Client: My target is a putative kinase inhibitor from Pseudomonadota, and I have a 92-residue minibinder for it.

The target sequence is: MNKFLGFIALSLISLSVHAQEFRLTSPDVKSGVQLSPAEIFQGFGCEGGNRSPVLTWSGAPEGTKSFAVTVYDPDAPTGSGWWHWTLVNIPATVNTLEADAGNKSGSHLPPGAVQGRNDYGDAAFGGACPPEGDKPHRYYFKVWALKTDSLPIDANASGALVGFMLNANKLATAEMVPVYSR

The starting binder is: MISKEEYEEAMDRFEEIMEEMIEAVREDDLKKPVKLFNELWDEFKLIKENIYGFVPEEAARAFIDFGKGFPEFENADELEEGFDEMLEEMGR

Computed backbone of the complex, before any changes:
């Protein structure tokens, strides 16, 4: 009688350990926290560093073939938000992006990764620059685990196109949602 | 400043491209959606800019709201349902 109860308890512990969560972390960015000057745009009245933060993720689901990273502001008064960054085709062996991975030159990109066109018009990261006086905007820093090893997009791809392709091919997502106002 | 005929042709093209897109997503085609999206987005912008001249406000809002939500559909069934709902609200 007692030996069956021990087997059940071990099975429950195994199930708990098997449930990994897909997570996104950063030393530079935290949900609910104001972005630092480093992540603020340089232009349109903003004088920030325009540098993408360090991003690290773990716990991707089995079957993940590639990763993507996006930064999206749904609160921008454009009727369709503001895509600050899209980065796709990150190899499945990569789980971190170094600071300034989103620069225009691509000098810090993982092999094979492609940046789409942000809503400032650059194939790069573009930092936060909400209208002065607005309520704090939410900046969705999101990592996407994808079921395909690449997406056939290029440096002219709009954020809307990239978002569509990511949603159609995702296995999981993880996010951090810093804020910014000025 | 487009004519009613030009508007109706743009709507017809938009609907045809949407049907192709739904099928491409259902089939897990990776290349066709990229090509179709750009064509679709061009038609969407043309229609959105002119639509208030041709349909009641509620129909225009249904179209515009569908296009804004388009990148957020997660699969072919959700995309098709959203598209069908938009068309019904427009009387199409």
């Amino acid at each position: 009688m007692n030996k069956f109860l021990g087997f059940i308890a071990l099975s429950l512990i195994s199930l708990s350990v098997h449930a990994q969560e897909f997570r996104l972390t950063s030393p530079d960015v935290k949900s609910g926290v104001q972005l630092s000057p480093a992540e603020i745009f340089q232009g349109f009245g903003c004088e920030g560093g325009n540098r993408s933060p360090v991003l690290t993720w773990s716990g991707a689901p089995e079957g993940t073939k590639s990763f993507a990273v996006t930064v999206y502001d749904p609160d921008a008064p454009t009727g369709s938000g503001w895509w600050h960054w899209t980065l796709v085709n990150i190899p499945a062996t990569v789980n971190t992006l170094e600071a300034d991975a989103g620069n225009k030159s691509g000098s810090h990109l993982p092999p094979g990764a492609v940046q789409g066109r942000n809503d400032y018009g650059d194939a790069a990261f573009g930092g936060a620059c909400p209208p002065e006086g607005d309520k704090p905007h939410r900046y969705y820093f999101k990592v996407w685990a994808l079921k395909t090893d690449s997406l056939p997009i290029d440096a002219n791809a709009s954020g809307a196109l990239v978002g569509f392709m990511l949603n159609a091919n995702k296995l999981a997502t993880a996010e951090m949602v810093p804020v910014y106002s000025r | 400043m487009i004519s009613k005929e030009e508007y109706e042709e743009a709507m017809d093209r938009f609907e045809e491209i949407m049907e192709e897109m739904i099928e491409a997503v259902r089939e897990d085609d990776l290349k066709k959606p990229v090509k179709l999206f750009n064509e679709l987005w061009d038609e969407f912008k043309l229609i959105k800019e002119n639509i208030y001249g041709f349909v009641p406000e509620e129909a225009a809002r249904a179209f515009i709201d569908f296009g804004k939500g388009f990148p957020e559909f997660e699969n072919a069934d959700e995309l098709e349902e959203g598209f069908d709902e938009m068309l019904e609200e427009m009387g199409r």

What site does it cover?

Consultant: Mainly a helical, largely hydrophobic patch formed by the target's Ala160, Leu161, Phe164 and Met165, with neighbouring loops at the rim. All the structures and binding outcomes we discuss are computed, and none is measured. Each variant is made from the best design so far, the template, and compared with it.

Client: What does the binder substitution Glu72His do?

Consultant: Predicted affinity is much higher. The glutamate, in a binder loop, only grazes the target's Asn167, whereas histidine rests against the target's Tyr72 and Trp83. A flat ring probably suits these aromatic neighbours better than a carboxylate does. The binder's Val25, Pro33 and Phe73 also gain contacts with the target helix, although its Glu74 loses some contact with the target's Lys170. His72 enters the template.

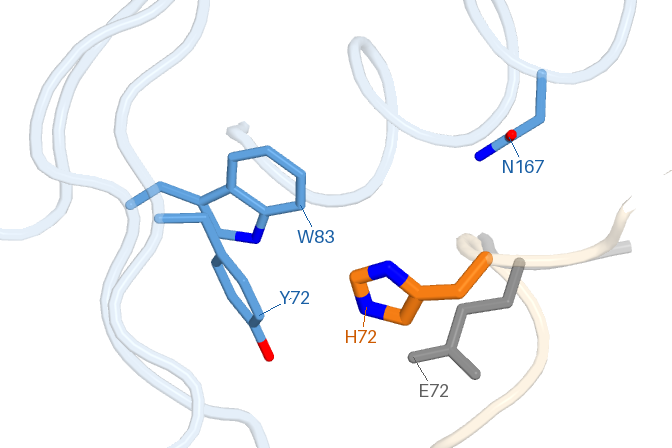
Glu72His, with the old side chain in gray, the new one in orange, and the target's Tyr72, Trp83 and Asn167 in blue. Only one of the repeated predictions is pictured each time, with dashes for its possible hydrogen bonds; only those that persist from model to model count as bonds in the text.

Client: And Pro33Gln, in the binder's second helix?

Consultant: It comes out ahead in the prediction. Proline touches the target's Phe164 and Met165; glutamine keeps Met165 and hydrogen-bonds to the target's Asn169. The binder's His72 also gains a hydrogen bond to the target's Tyr72, and a backbone hydrogen bond to the target's Lys170 passes from binder Phe73 to Glu74. The new polar contacts may help, as may removing a proline from a helix. Gln33 is carried forward.

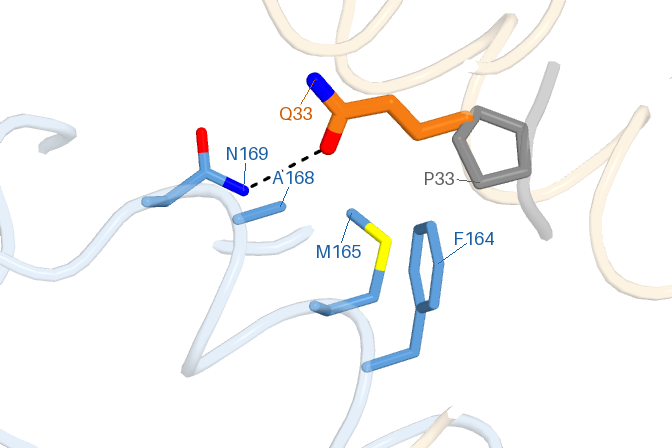
Pro33Gln beside the target's Phe164, Met165, Ala168 and Asn169.

Client: How does Met21Leu fare in the first helix?

Consultant: Predicted affinity is about the same. Either side chain lies against the target's Phe164, suggesting that both supply the nonpolar surface this ring needs. The hydrogen bonds from the binder's His72 and Glu74 drop out at no evident cost. The template keeps Met21.

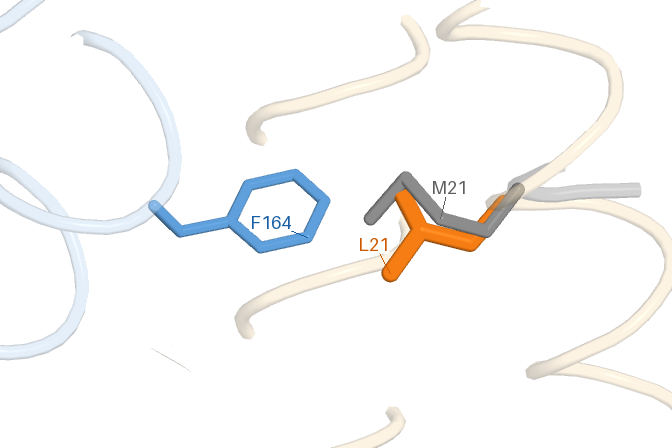
Met21Leu next to the target's Phe164.

Client: What about Phe37Tyr in the second helix?

Consultant: That is a large predicted loss. Tyrosine meets the target's Ala160, Leu161 and Phe164 just as phenylalanine does, and even hydrogen-bonds to the backbone of Leu161, but the binder's Trp41 loses touch with the target's Ala160. Fitting a hydroxyl into this hydrophobic patch may cost more than the bond repays. Phe37 stays.

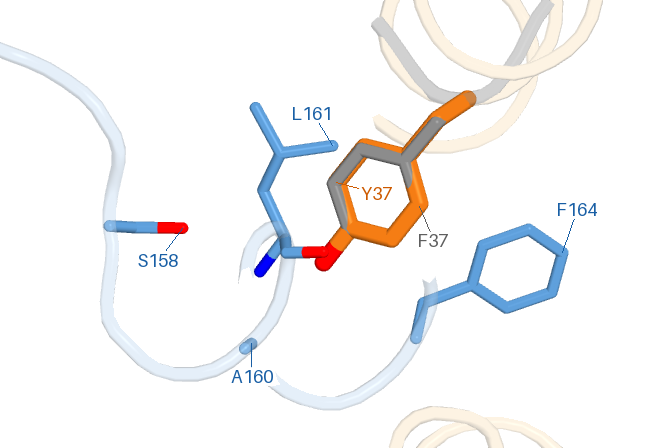
Phe37Tyr among the target's Ser158, Ala160, Leu161 and Phe164.

Client: And the same exchange in the binder's loop, Phe73Tyr?

Consultant: It underperforms in silico by a wide margin. Phenylalanine nestles against the target's Phe164, Asn167 and Ala168, while tyrosine leaves Phe164 and only skims the other two. The binder's His72 also loses its hydrogen bond. There may be no room for the hydroxyl, and new contacts from the binder's Lys31 and Pro71 do not compensate.

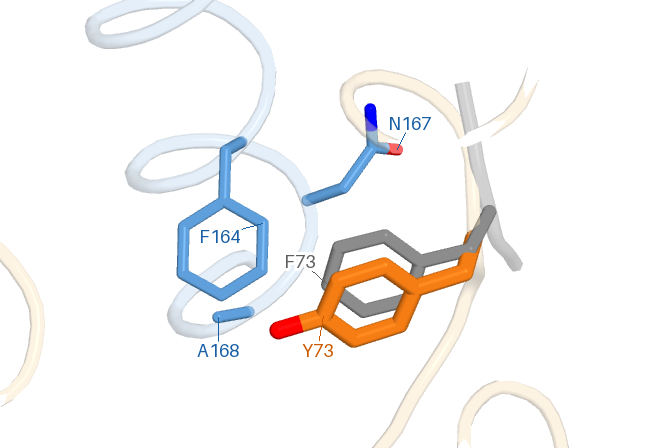
Phe73Tyr with the target's Phe164, Asn167 and Ala168.

Client: What happens with Phe37Ile?

Consultant: Predicted affinity is much lower. Isoleucine keeps the target's Phe164 and picks up Met165, but gives up Ala160 and Leu161. Despite some added contacts elsewhere, being hydrophobic seems insufficient here: a shorter, branched side chain probably cannot cover the surface that the ring spans.

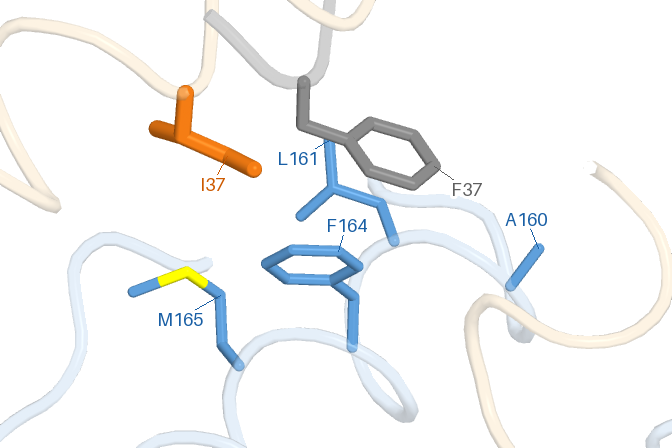
Phe37Ile beside the target's Ala160, Leu161, Phe164 and Met165.

Client: Suppose Phe70Tyr, Pro71Tyr and Phe73Leu come together, in the third helix and the loop after it.

Consultant: The variant comes out far behind in the prediction. The binder's Tyr70 still meets the target's Phe164, and its Tyr71 keeps the target's Ala160 and the backbone hydrogen bond to Asn167, trading Gly163 for Phe164. Binder Leu73, however, merely brushes the target's Asn167, and His72 beside it loses the target's Trp83 and its hydrogen bond. A poorly seated loop is plausible, but no single substitution can be blamed.

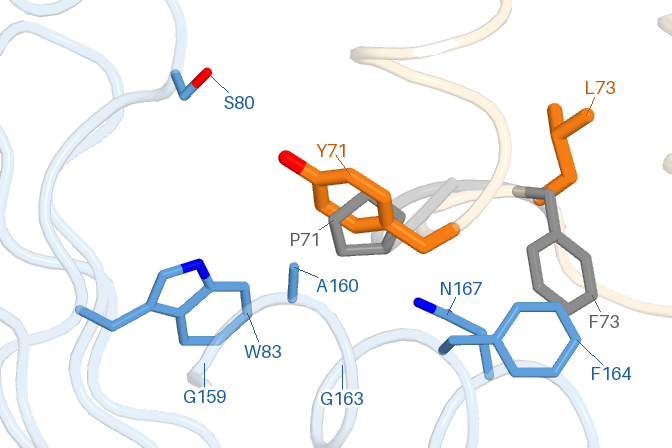
Pro71Tyr and Phe73Leu with target residues including Trp83, Ala160, Gly163, Phe164 and Asn167.

Client: What does Phe37Val give?

Consultant: A large predicted loss. The variant cannot be placed reliably on the target, so its contacts are unknown. Valine is smaller still than isoleucine and presumably falls short of the target's Ala160, Leu161 and Phe164 surface that phenylalanine covers.

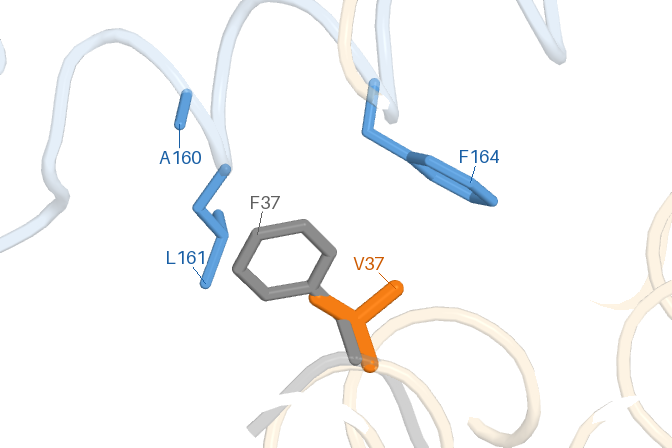
Phe37Val with the target's Ala160, Leu161 and Phe164.

Client: How about Met21Arg, Gln33His and Val34Glu together?

Consultant: They underperform heavily in silico, with no dependable binding arrangement. In the template, these positions in the first two helices cover the target's Leu161, Phe164 and Met165 and hydrogen-bond to its Asn169. Bringing two charges onto that nonpolar surface is probably costly, though the three effects cannot be separated.

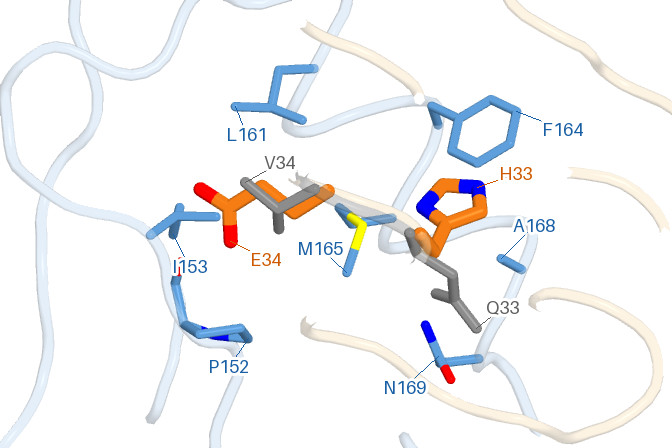
Gln33His and Val34Glu, laid onto the template's pose, near target residues including Pro152, Leu161, Met165 and Asn169.

Client: And Leu30His, early in the second helix?

Consultant: Predicted affinity is far lower. Leucine sits against the target's Thr148, Pro152 and Met165. Histidine keeps the first two and adds the target's Leu151 and a hydrogen bond to Asn169, but loses Met165. The contacts alone do not explain so large a drop; a polar ring may suit this spot less well than an aliphatic chain.

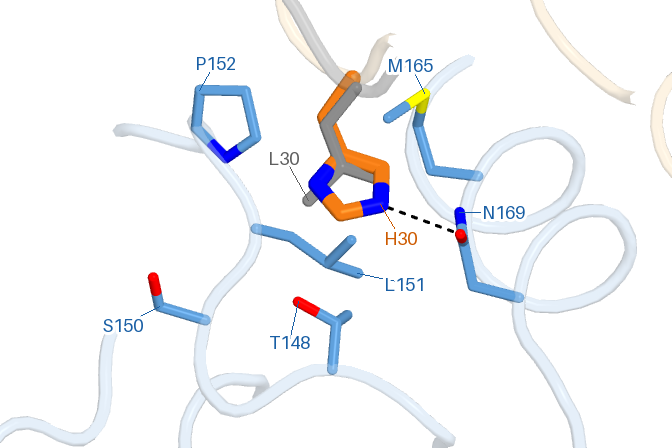
Leu30His among the target's Thr148, Leu151, Pro152, Met165 and Asn169.

Client: What is the effect of Glu74Asp in the loop?

Consultant: It comes out level in the prediction. Aspartate keeps the salt bridge to the target's Lys170, although the backbone hydrogen bond to that lysine goes. Either acid appears able to reach the positive charge. The template retains Glu74.

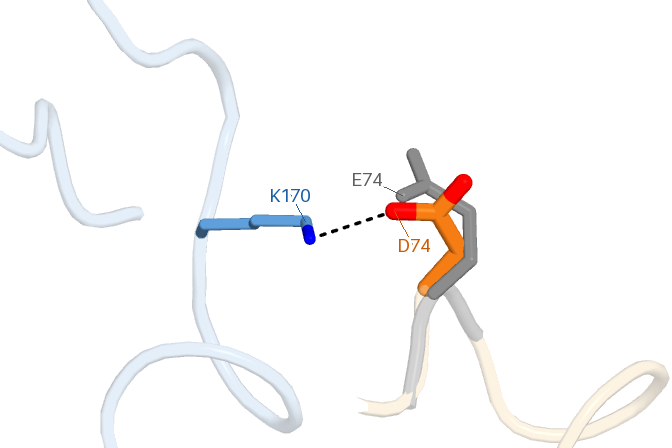
Glu74Asp next to the target's Lys170.

Client: How does Leu30Trp compare?

Consultant: It falls far behind in the prediction, and no trustworthy placement emerges. The indole is probably too bulky for the space that leucine occupies by the target's Thr148, Pro152 and Met165. Taken with histidine, this suggests that shape matters here as well as hydrophobicity.

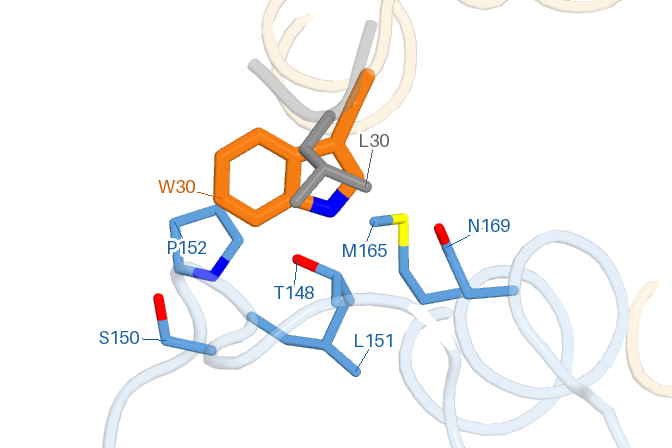
Leu30Trp with target residues including Thr148, Pro152 and Met165.

Client: And Trp41Leu, further along that helix?

Consultant: Predicted affinity is lower. Tryptophan reaches the target's Ala160, whereas leucine makes no lasting contact with the target, and the hydrogen bonds from the binder's His72 and Glu74 disappear. Since alanine projects so little, it may take a large side chain to reach it from here. Trp41 stays.

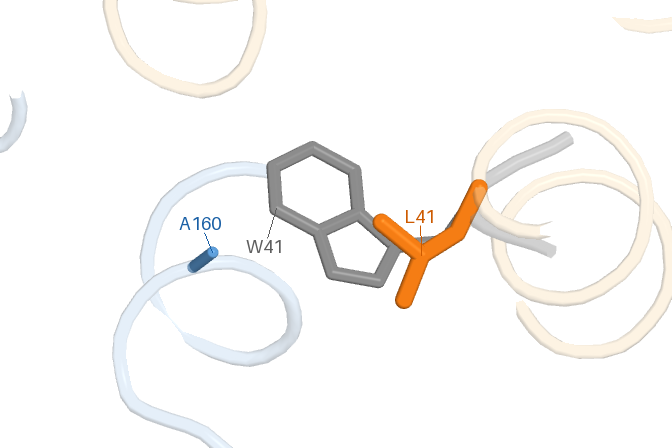
Trp41Leu near the target's Ala160.

Client: What about Gln33Met?

Consultant: The result is a large predicted loss. Methionine touches the target's Phe164 and Met165 but forfeits the hydrogen bond to Asn169. Proline also lacks that bond and trails glutamine by less, so more is probably involved. Here the binder's Val25 loses the target's Phe164 and Ala168, and binder Pro71 loses target Gly163, which suggests disturbed packing nearby.

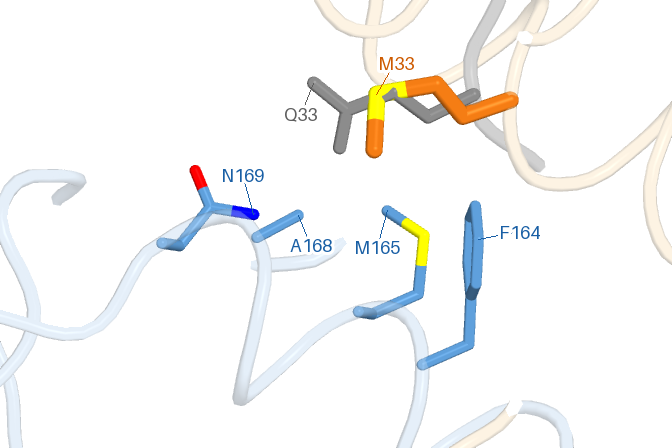
Gln33Met beside the target's Phe164, Met165, Ala168 and Asn169.

Client: What if Asp28Gly, Lys68Asn and Phe70Leu are combined?

Consultant: This variant outperforms the template in silico. Glycine, in the loop between the first two helices, gives up a salt bridge to the target's Lys147. In the third helix, lysine only grazes the target's Gly79 and Ser80, while asparagine hydrogen-bonds to the backbone of Gly79; leucine preserves the contact with the target's Phe164. A short amide may suit that target loop, but no variant isolates its contribution. All three substitutions enter the template.

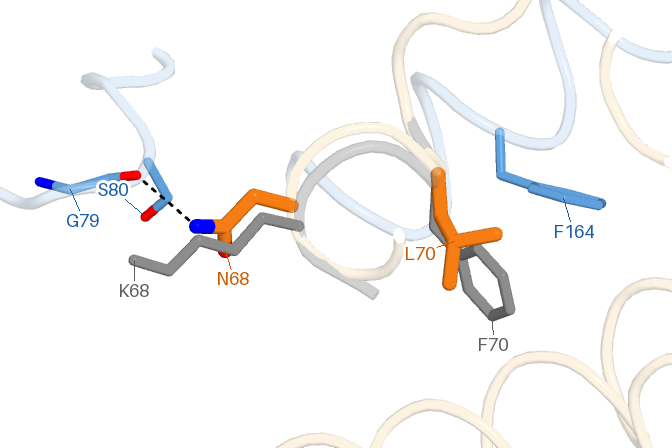
Lys68Asn and Phe70Leu with the target's Gly79, Ser80 and Phe164.

Client: And Phe37Asn, Asn68Leu and Phe73Leu on that template?

Consultant: Predicted affinity is much lower, and the binder's position on the target becomes uncertain. The variant removes two rings that meet the target's Phe164, along with the amide that bonds to its Gly79. Any of these losses could contribute, and none of the substitutions is kept.

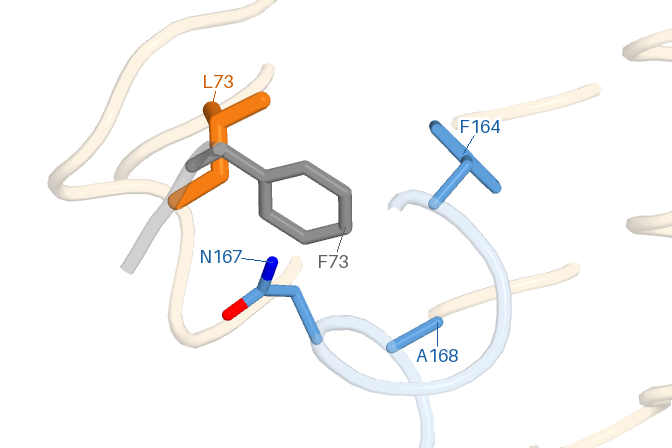
Phe73Leu, laid onto the template's pose, with the target's Phe164, Asn167 and Ala168.

Client: Which design is best overall?

Consultant: The one carrying Asp28Gly, Pro33Gln, Lys68Asn, Phe70Leu and Glu72His. Its predicted affinity is far higher than that of the start, and its interface is modelled with confidence.

Its sequence is: MISKEEYEEAMDRFEEIMEEMIEAVREGDLKKQVKLFNELWDEFKLIKENIYGFVPEEAARAFIDFGNGLPHFENADELEEGFDEMLEEMGR

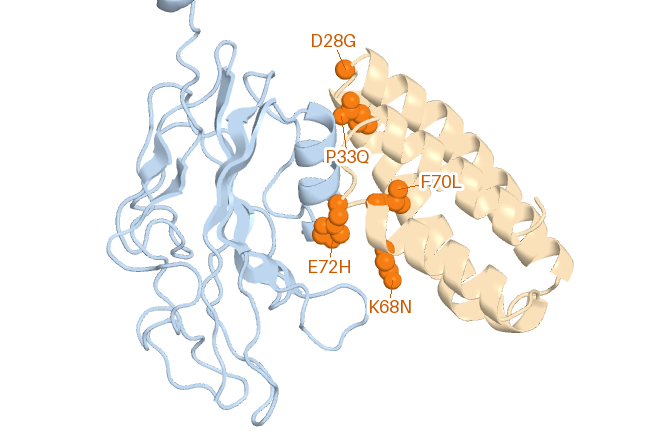
The whole final complex, with the target pale blue, the binder pale orange, and side chains that differ from the start as orange spheres.

Client: So what does this target want from a binder?

Consultant: The predictions favor a closely fitted hydrophobic cover over the target's helix, centred on its Phe164. On the binder, that means phenylalanine at 37 and 73, leucine at 30 and tryptophan at 41, supported by Val25, Val34, Leu70, Pro71 and Leu79, with methionine or leucine at 21.

Around that core, they favor binder His72 against the target's Tyr72 and Trp83, and binder Gln33 bonding to the target's Asn169. Either acid at binder position 74 pairs with the target's Lys170. Binder Asn68 reaches the backbone of the target's Gly79, though its support comes only from a combined change.

They disfavor adding a hydroxyl at binder positions 37 or 73, shrinking 37 or 41, putting histidine or tryptophan at 30 or methionine at 33, and probably placing charges at 21 and 34. An extra hydrogen bond does not ensure a predicted gain when it comes at the expense of the hydrophobic fit.